The target is a carrier domain-containing protein.

Target sequence: MNKNNIKEKLQSVFVDVFDDEDLTISNSTNSDDIEEWDSLNHIALVLSIEKCFNIRFMTGEVQSLNDVGEMIKLLEEKTSINS

Starting minibinder sequence: SPEEELEFVLKEIEAAAEEFKENPEEETIELAFLAIKYFVKLFKENKAEGPEEAAKRLIEVAAELKKANPEIFGKYEKGFYELLEELLQ

Predicted complex (target, then binder):
Amino acid sequence: MNKNNIKEKLQSVFVDVFDDEDLTISNSTNSDDIEEWDSLNHIALVLSIEKCFNIRFMTGEVQSLNDVGEMIKLLEEKTSINS
Amino acid sequence: SPEEELEFVLKEIEAAAEEFKENPEEETIELAFLAIKYFVKLFKENKAEGPEEAAKRLIEVAAELKKANPEIFGKYEKGFYELLEELLQ
């Protein structure tokens, strides 16, 4: 998937997880920007992303997700098909 | 459906326990425990059926975590039993 399509799907996931229709994400968005982004909601977010994109993150990958930009990069890698 | 989501989360918990067997570090069990906490929250929110069956599967996970690293599991053991009580209420 390209980065724009990934970001659009990810935007919807963030809105659903944080129950905030006015929430918008950018590449620099992190847990400091969203008050409700605690460790439990971080797991909720990770699991929702896995379901949405039909992928699985390893524990090391989950621990390295610092912001939305890193999420998009990792999702691009995991949804890529080499031709 | 709520049932499909609960099964998805439970499968993820089981996968995290398998990862802990391969790499029994505190950060790995911490993520497994957070996923269990999220499962119990969803189970209660959705008023799901079969709490005893769900508890049996979580107990099997806890047994694998304890076997892989009893010292690290011990830090989470009380919290785990509290979550089982919550699930079974």

All structures and outcomes here are computed predictions, and none has been tested by experiment.

The first design makes L31->N + E82->R in the starting binder and is expected to be a much weaker binder. L31, on binder helix 2, rests against target T59 and V62, while E82 on helix 4 has no consistent target contact. The mutant cannot be placed reliably on the target. A polar amide in a hydrophobic contact is the likelier cause, though the two mutations are not separated.

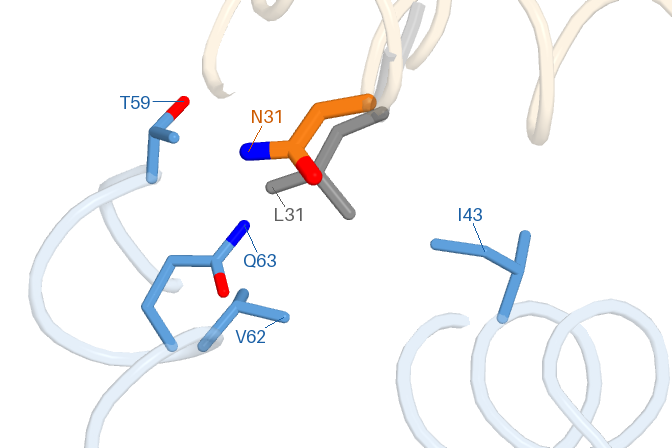
L31->N laid onto the starting pose, with the old side chain in gray, the new one in orange, and target I43, T59, V62 and Q63 in blue. Here and below, any dashes link polar atoms that lie close in one sampled model; a bond that most other predictions lack is treated as absent in the text.

With E12->R + T28->V, the prediction is for a stronger binder. On binder helix 1, E12 pairs with target R56 but sits close to the like charge of target E50. R12 reverses this, forming a salt bridge with E50 and lying against R56 despite their shared charge. It keeps the contact with target L47 and adds a hydrogen bond to the backbone of target F57. On helix 2, V28 settles against target T59, which T28 only grazes. Either mutation could carry the gain. This design becomes the parent, the one on which further mutations are made.

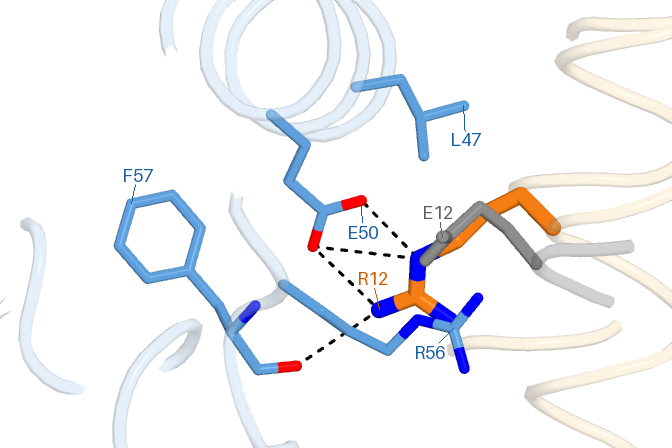
E12->R beside target L47, E50, R56 and F57.

R12->D + L31->D is expected to bind far more weakly than the parent. No dependable binding mode remains. D12 would return a negative charge to the neighborhood of target E50, and D31 would put another where leucine covers target I43, T59 and V62. Both look costly, and their shares are unknown.

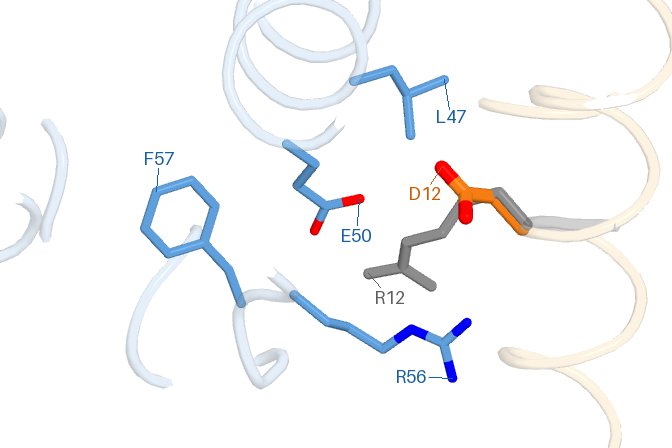
R12->D overlaid on the parent's pose, with target L47, E50, R56 and F57.

E5->K, on binder helix 1, gives a stronger predicted binder. E5 has a salt bridge to target K51, whereas K5 only brushes target D16, S48 and K51, so the contacts do not explain the gain. One possibility is that shedding negative charge helps an acidic binder approach a target that is also acidic overall. K5 is carried forward in the new parent.

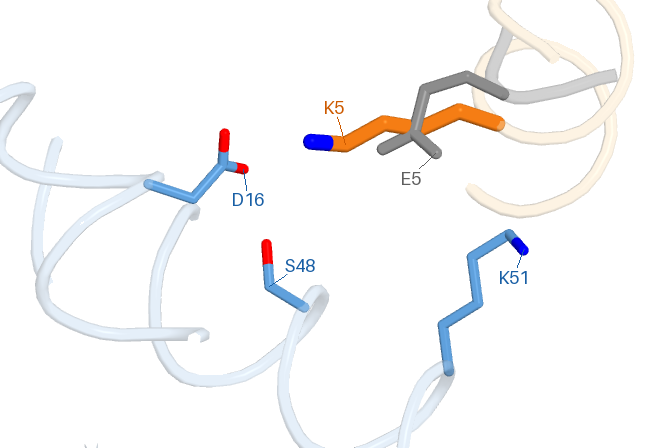
E5->K near target D16, S48 and K51.

The design with Y38->F, on binder helix 2, is expected to be a weaker binder. Both rings lie against target A44 and L47. The hydroxyl is the only chemical difference and so appears to contribute, but the contacts do not show how. The parent keeps Y38.

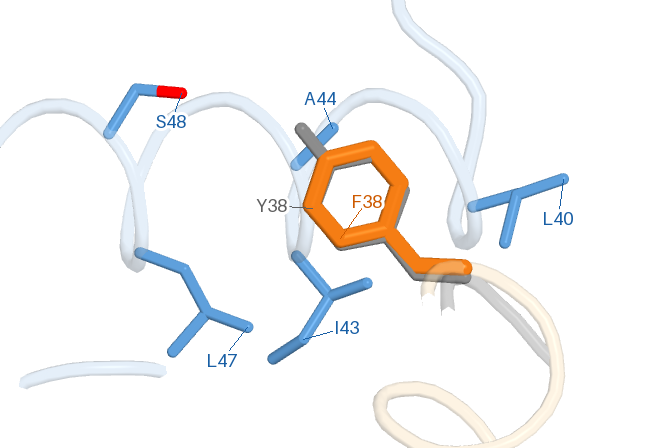
Y38->F among target L40, I43, A44, L47 and S48.

For F8->E + V28->L, much weaker binding is predicted. In the parent, F8 on helix 1 lies across target E50 and K51, and V28 meets target T59; the mutant has no well-defined position on the target. Trading an aromatic ring for a negative charge next to E50 is a plausible cause, although this design cannot exclude a cost from L28.

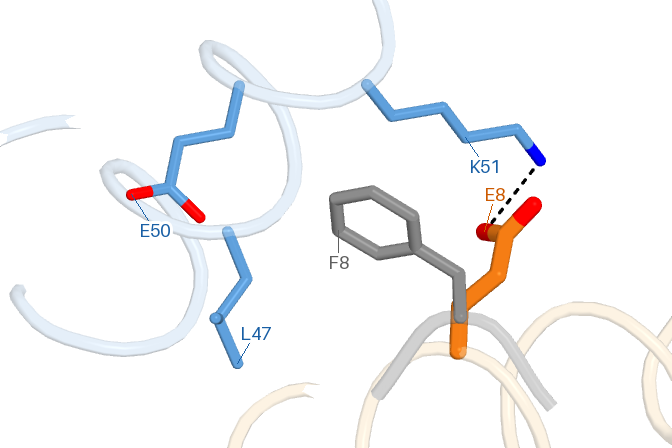
F8->E with target L47, E50 and K51.

V28->I leaves the expected binding about the same. Isoleucine sits against target T59 just as valine does. Both are hydrophobic and branch at the beta carbon, and the extra carbon seems to add nothing useful. V28 stays in the parent.

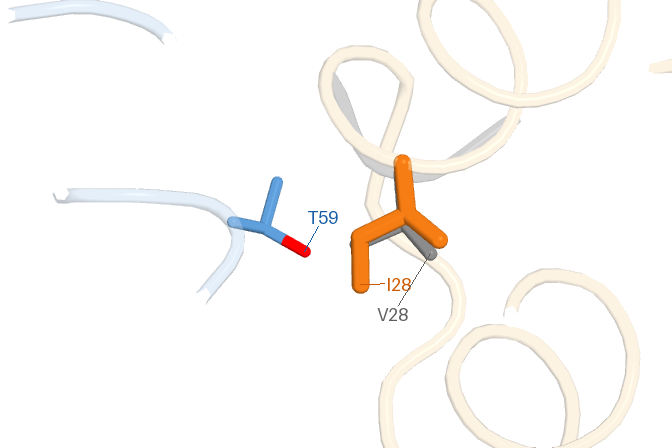
V28->I next to target T59.

R12->V on its own is expected to make a much weaker binder. The parent's arginine spans target L47, E50 and R56, with a salt bridge to E50 and a hydrogen bond to the F57 backbone. With valine, the placement of the binder becomes uncertain. A short hydrophobic side chain can supply neither polar interaction, which suggests that this position depends on reach and positive charge.

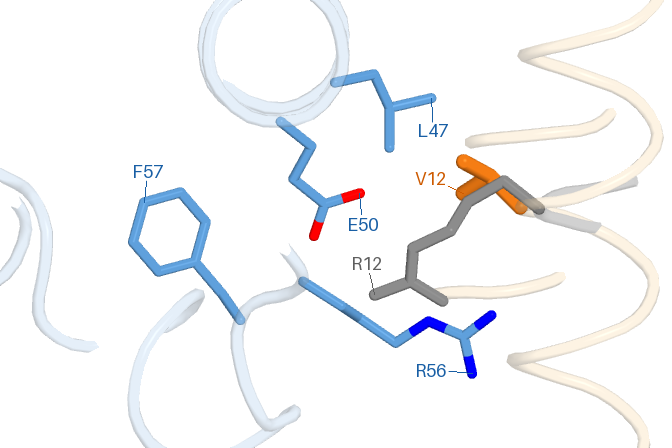
R12->V superimposed on the parent's pose, beside target L47, E50, R56 and F57.

Y38->A lowers the predicted binding strength sharply. The mutation removes the binder ring that covers target A44 and L47, and no convincing complex is obtained. Set beside the milder loss with phenylalanine, this suggests that the ring does most of the work and the hydroxyl adds to it.

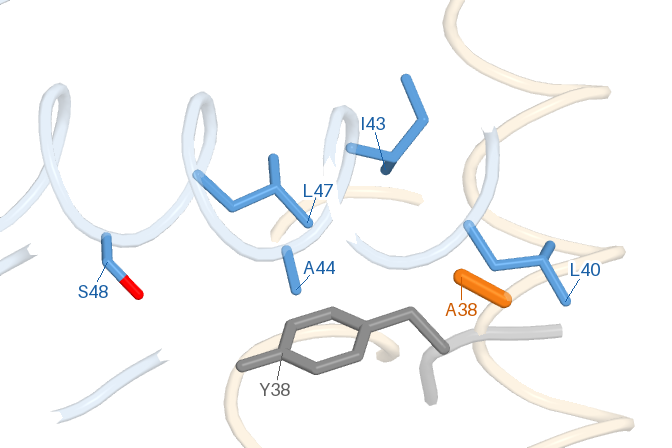
Y38->A facing target L40, I43, A44, L47 and S48.

The F8->L design is expected to be a far weaker binder. Binder F8 contacts both target E50 and K51, while L8 retains only K51. Hydrophobic character alone is apparently insufficient here. A broad, flat ring probably covers the carbon stems of these two charged side chains better than a branched chain can.

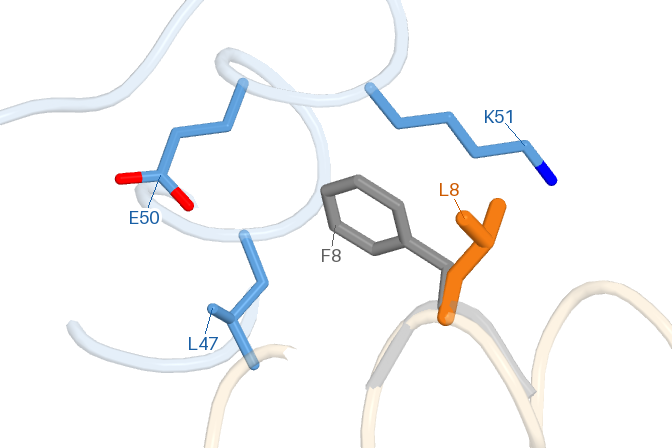
F8->L alongside target L47, E50 and K51.

At the same position, F8->D gives a much weaker predicted binder. D8 forms a salt bridge with target K51, but the ring's packing against E50 and K51 is gone, and binder E27 also loses its contact with target T59. An exposed ion pair competes with water and seems a poor exchange for aromatic surface. F8 is retained.

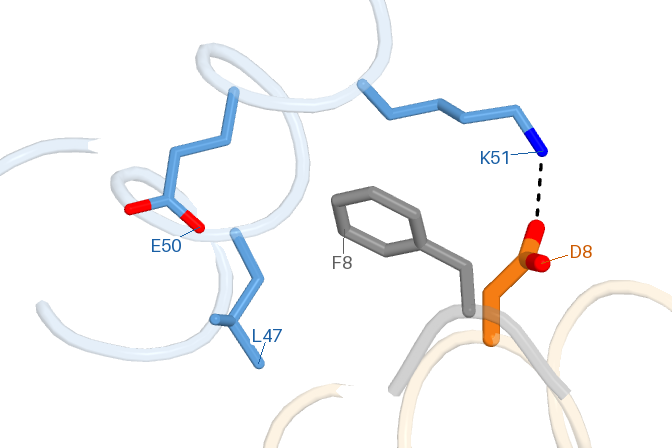
F8->D shown with target L47, E50 and K51.

A35->K, on binder helix 2, is expected to be a much stronger binder. Alanine scarcely reaches target I43 and L47, whereas lysine lies against both. Lysine has four methylene groups before its charge, so it can plausibly cover this hydrophobic patch while leaving its amine in water. Helix 1 adjusts as well. Binder R12 moves its hydrogen bond from the backbone of target F57 to that of I55, and its charge is no longer close to that of target R56. Binder E19 gains contact with target M58 and a hydrogen bond to the T59 backbone. Some of the benefit may come from these shifts. This design becomes the parent.

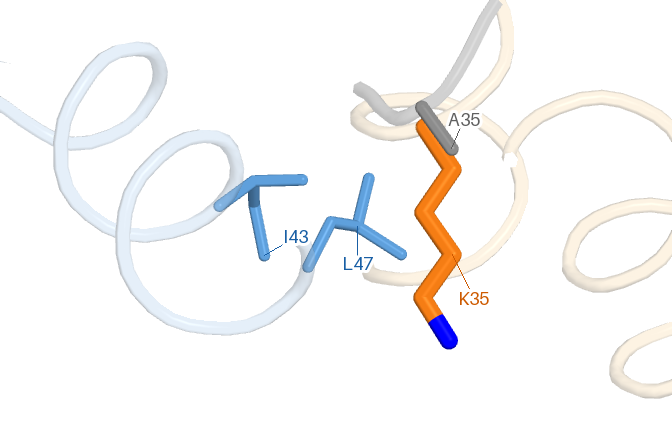
A35->K beside target I43 and L47.

With E19->L, on binder helix 1, expected binding is far weaker. E19 rests on target M58 and T59 and hydrogen bonds to both the side chain and the backbone of T59. The leucine variant finds no reliable docking position. Its side chain could offer packing but cannot accept hydrogen bonds, so those bonds probably anchor this end of the helix.

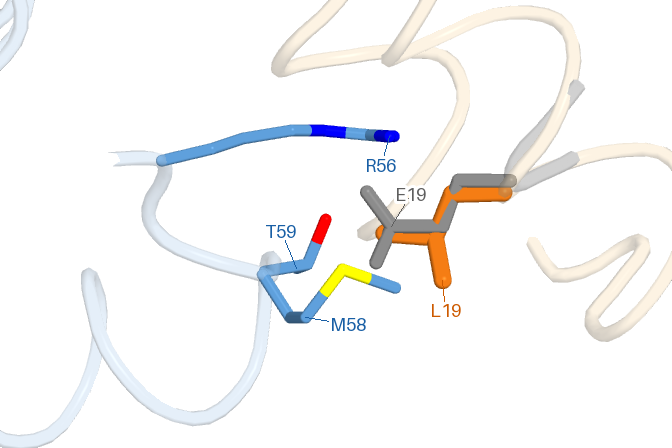
E19->L placed on the parent's pose, with target R56, M58 and T59.

K35->V is expected to be a weaker binder than the parent. Valine only skims target I43 and L47, much as alanine does. Binder R12 returns from the target I55 backbone to F57, with its charge again near R56, and binder F8 shifts from target E50 to L47. Length appears to matter more at position 35 than simply being hydrophobic.

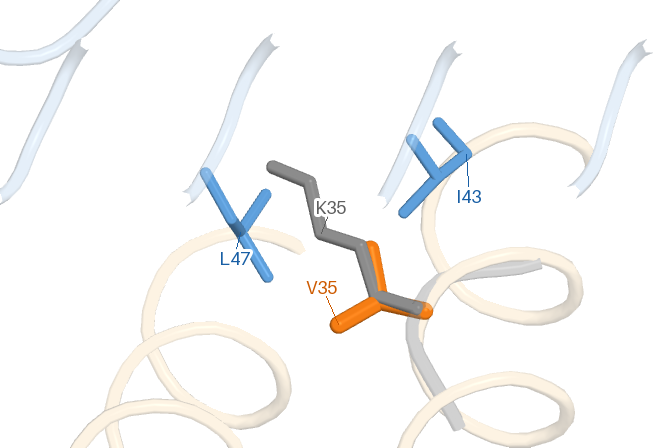
K35->V with target I43 and L47.

Combining K35->G + K41->V yields a much weaker predicted binder. G35 keeps only a marginal contact with target I43, and binder position 41 hardly meets target L40 as either lysine or valine. Binder R12 again reverts to the target F57 backbone, and binder E19 loses target M58. Lost packing and glycine's poor helix propensity could account for the result, but an effect of V41 cannot be ruled out.

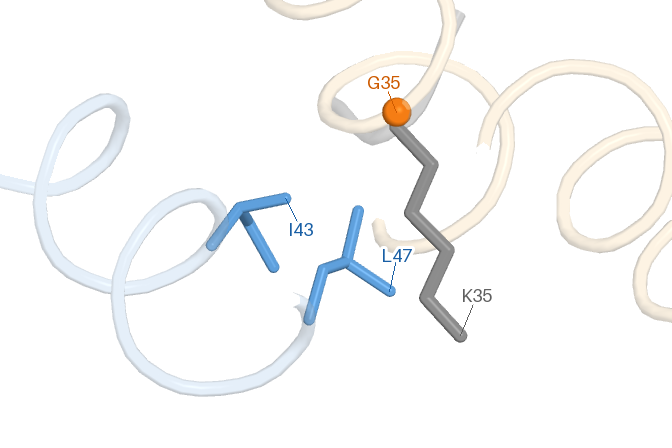
K35->G near target I43 and L47.

L31->F + L34->G, both on binder helix 2, is expected to bind much more weakly. In the parent, L31 fits against target I43, T59 and V62, and L34 also leans on I43. The mutant has no trustworthy bound arrangement. Phenylalanine may be too bulky for its site, while glycine removes a contact and may loosen the helix; either could be responsible.

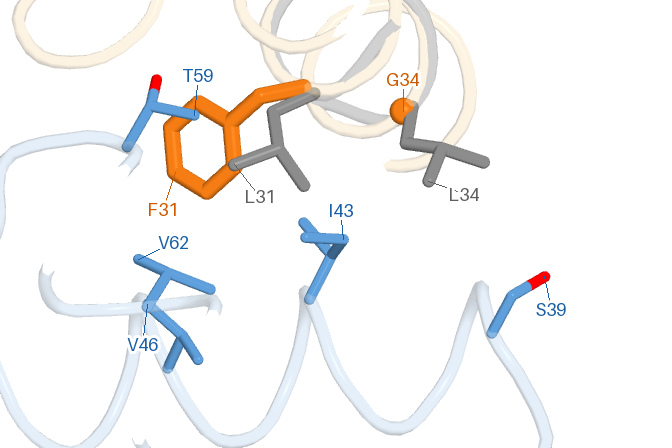
L31->F + L34->G laid over the parent's pose, with target S39, I43, V46, T59 and V62.

The prediction for E19->T + K35->L is a far weaker binder. T19 makes only glancing contact with target T59, without glutamate's hydrogen bonds or its contact with M58. L35 holds target L47 but loses I43, which binder Y38 now touches. Binder F8 and R12 both stop packing against target E50, and R12 loses its bond to the I55 backbone. Both mutated positions give up contacts, so the loss cannot be assigned to one.

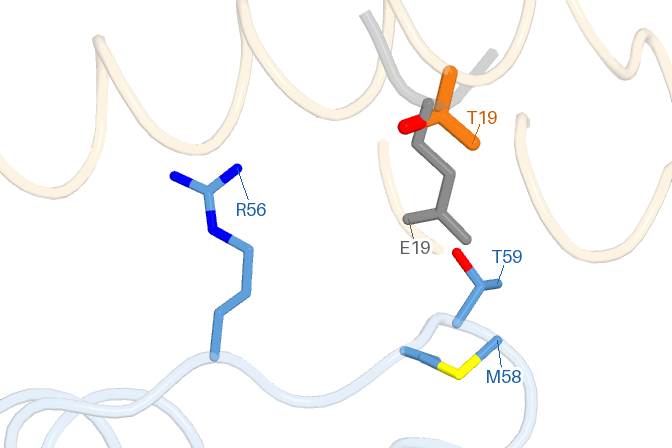
E19->T beside target R56, M58 and T59.

V28->L alone is expected to give a weaker binder. L28 still meets target T59, but binder E19 loses target M58 and its bond to the T59 backbone, and binder L31 loses target V62. Binder K5 gains a hydrogen bond to target S48 and contact with K51, evidently without making up the difference. Since isoleucine is tolerated in an earlier parent, the problem may be leucine's shape, which could push neighboring side chains off their contacts. The parent is unchanged.

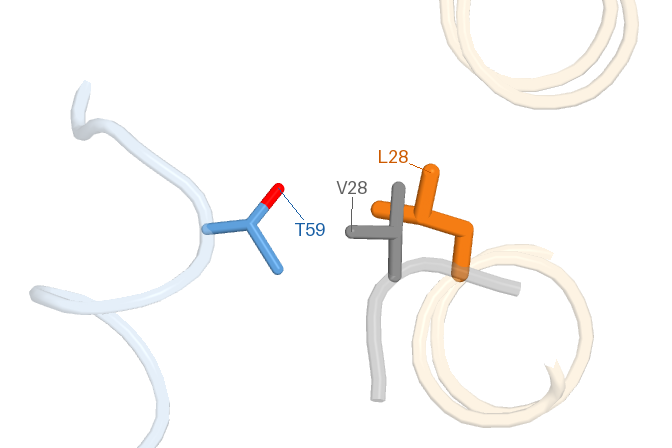
V28->L next to target T59.

The best design overall carries E5->K + E12->R + T28->V + A35->K. It is expected to be a much stronger binder than the starting sequence, and its interface is predicted with confidence.

Its sequence: SPEEKLEFVLKRIEAAAEEFKENPEEEVIELAFLKIKYFVKLFKENKAEGPEEAAKRLIEVAAELKKANPEIFGKYEKGFYELLEELLQ

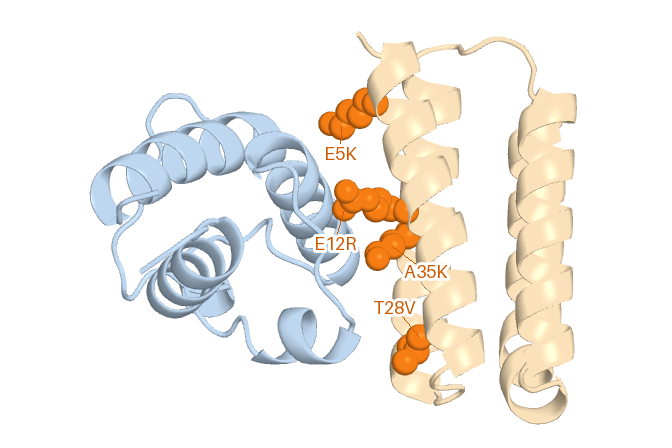
The whole final complex, with the target in pale blue, the binder in pale orange, and the side chains that differ from the start as orange spheres.

For this target, the predictions favor a pair of helices that covers the hydrophobic surface around target I43, A44, L47 and V62 and makes polar contacts at its edge. On binder helix 1, they favor an aromatic ring at position 8 over target E50 and K51, arginine at 12 to reach target E50 and the loop backbone, and glutamate at 19 to hydrogen bond with target T59. Lysine is preferred to glutamate at position 5, for reasons the contacts leave open.

On binder helix 2, the preferred residues are valine or isoleucine at 28 against target T59, a long lysine at 35 across target I43 and L47, and tyrosine at 38 over target A44 and L47. The leucines at 31 and 34 also look worth keeping, although they are changed only in double mutants.

The predictions disfavor removing the rings at binder positions 8 and 38, shortening the side chains at 12 and 35, giving up the carboxylate at 19, placing leucine at 28 and, less certainly, putting polar groups at 31. A salt bridge by itself is a poor guide: pairing with target K51 from position 5 or 8 goes with weaker predicted binding, while side chains with the length and shape to cover the target's surface tend to fare better.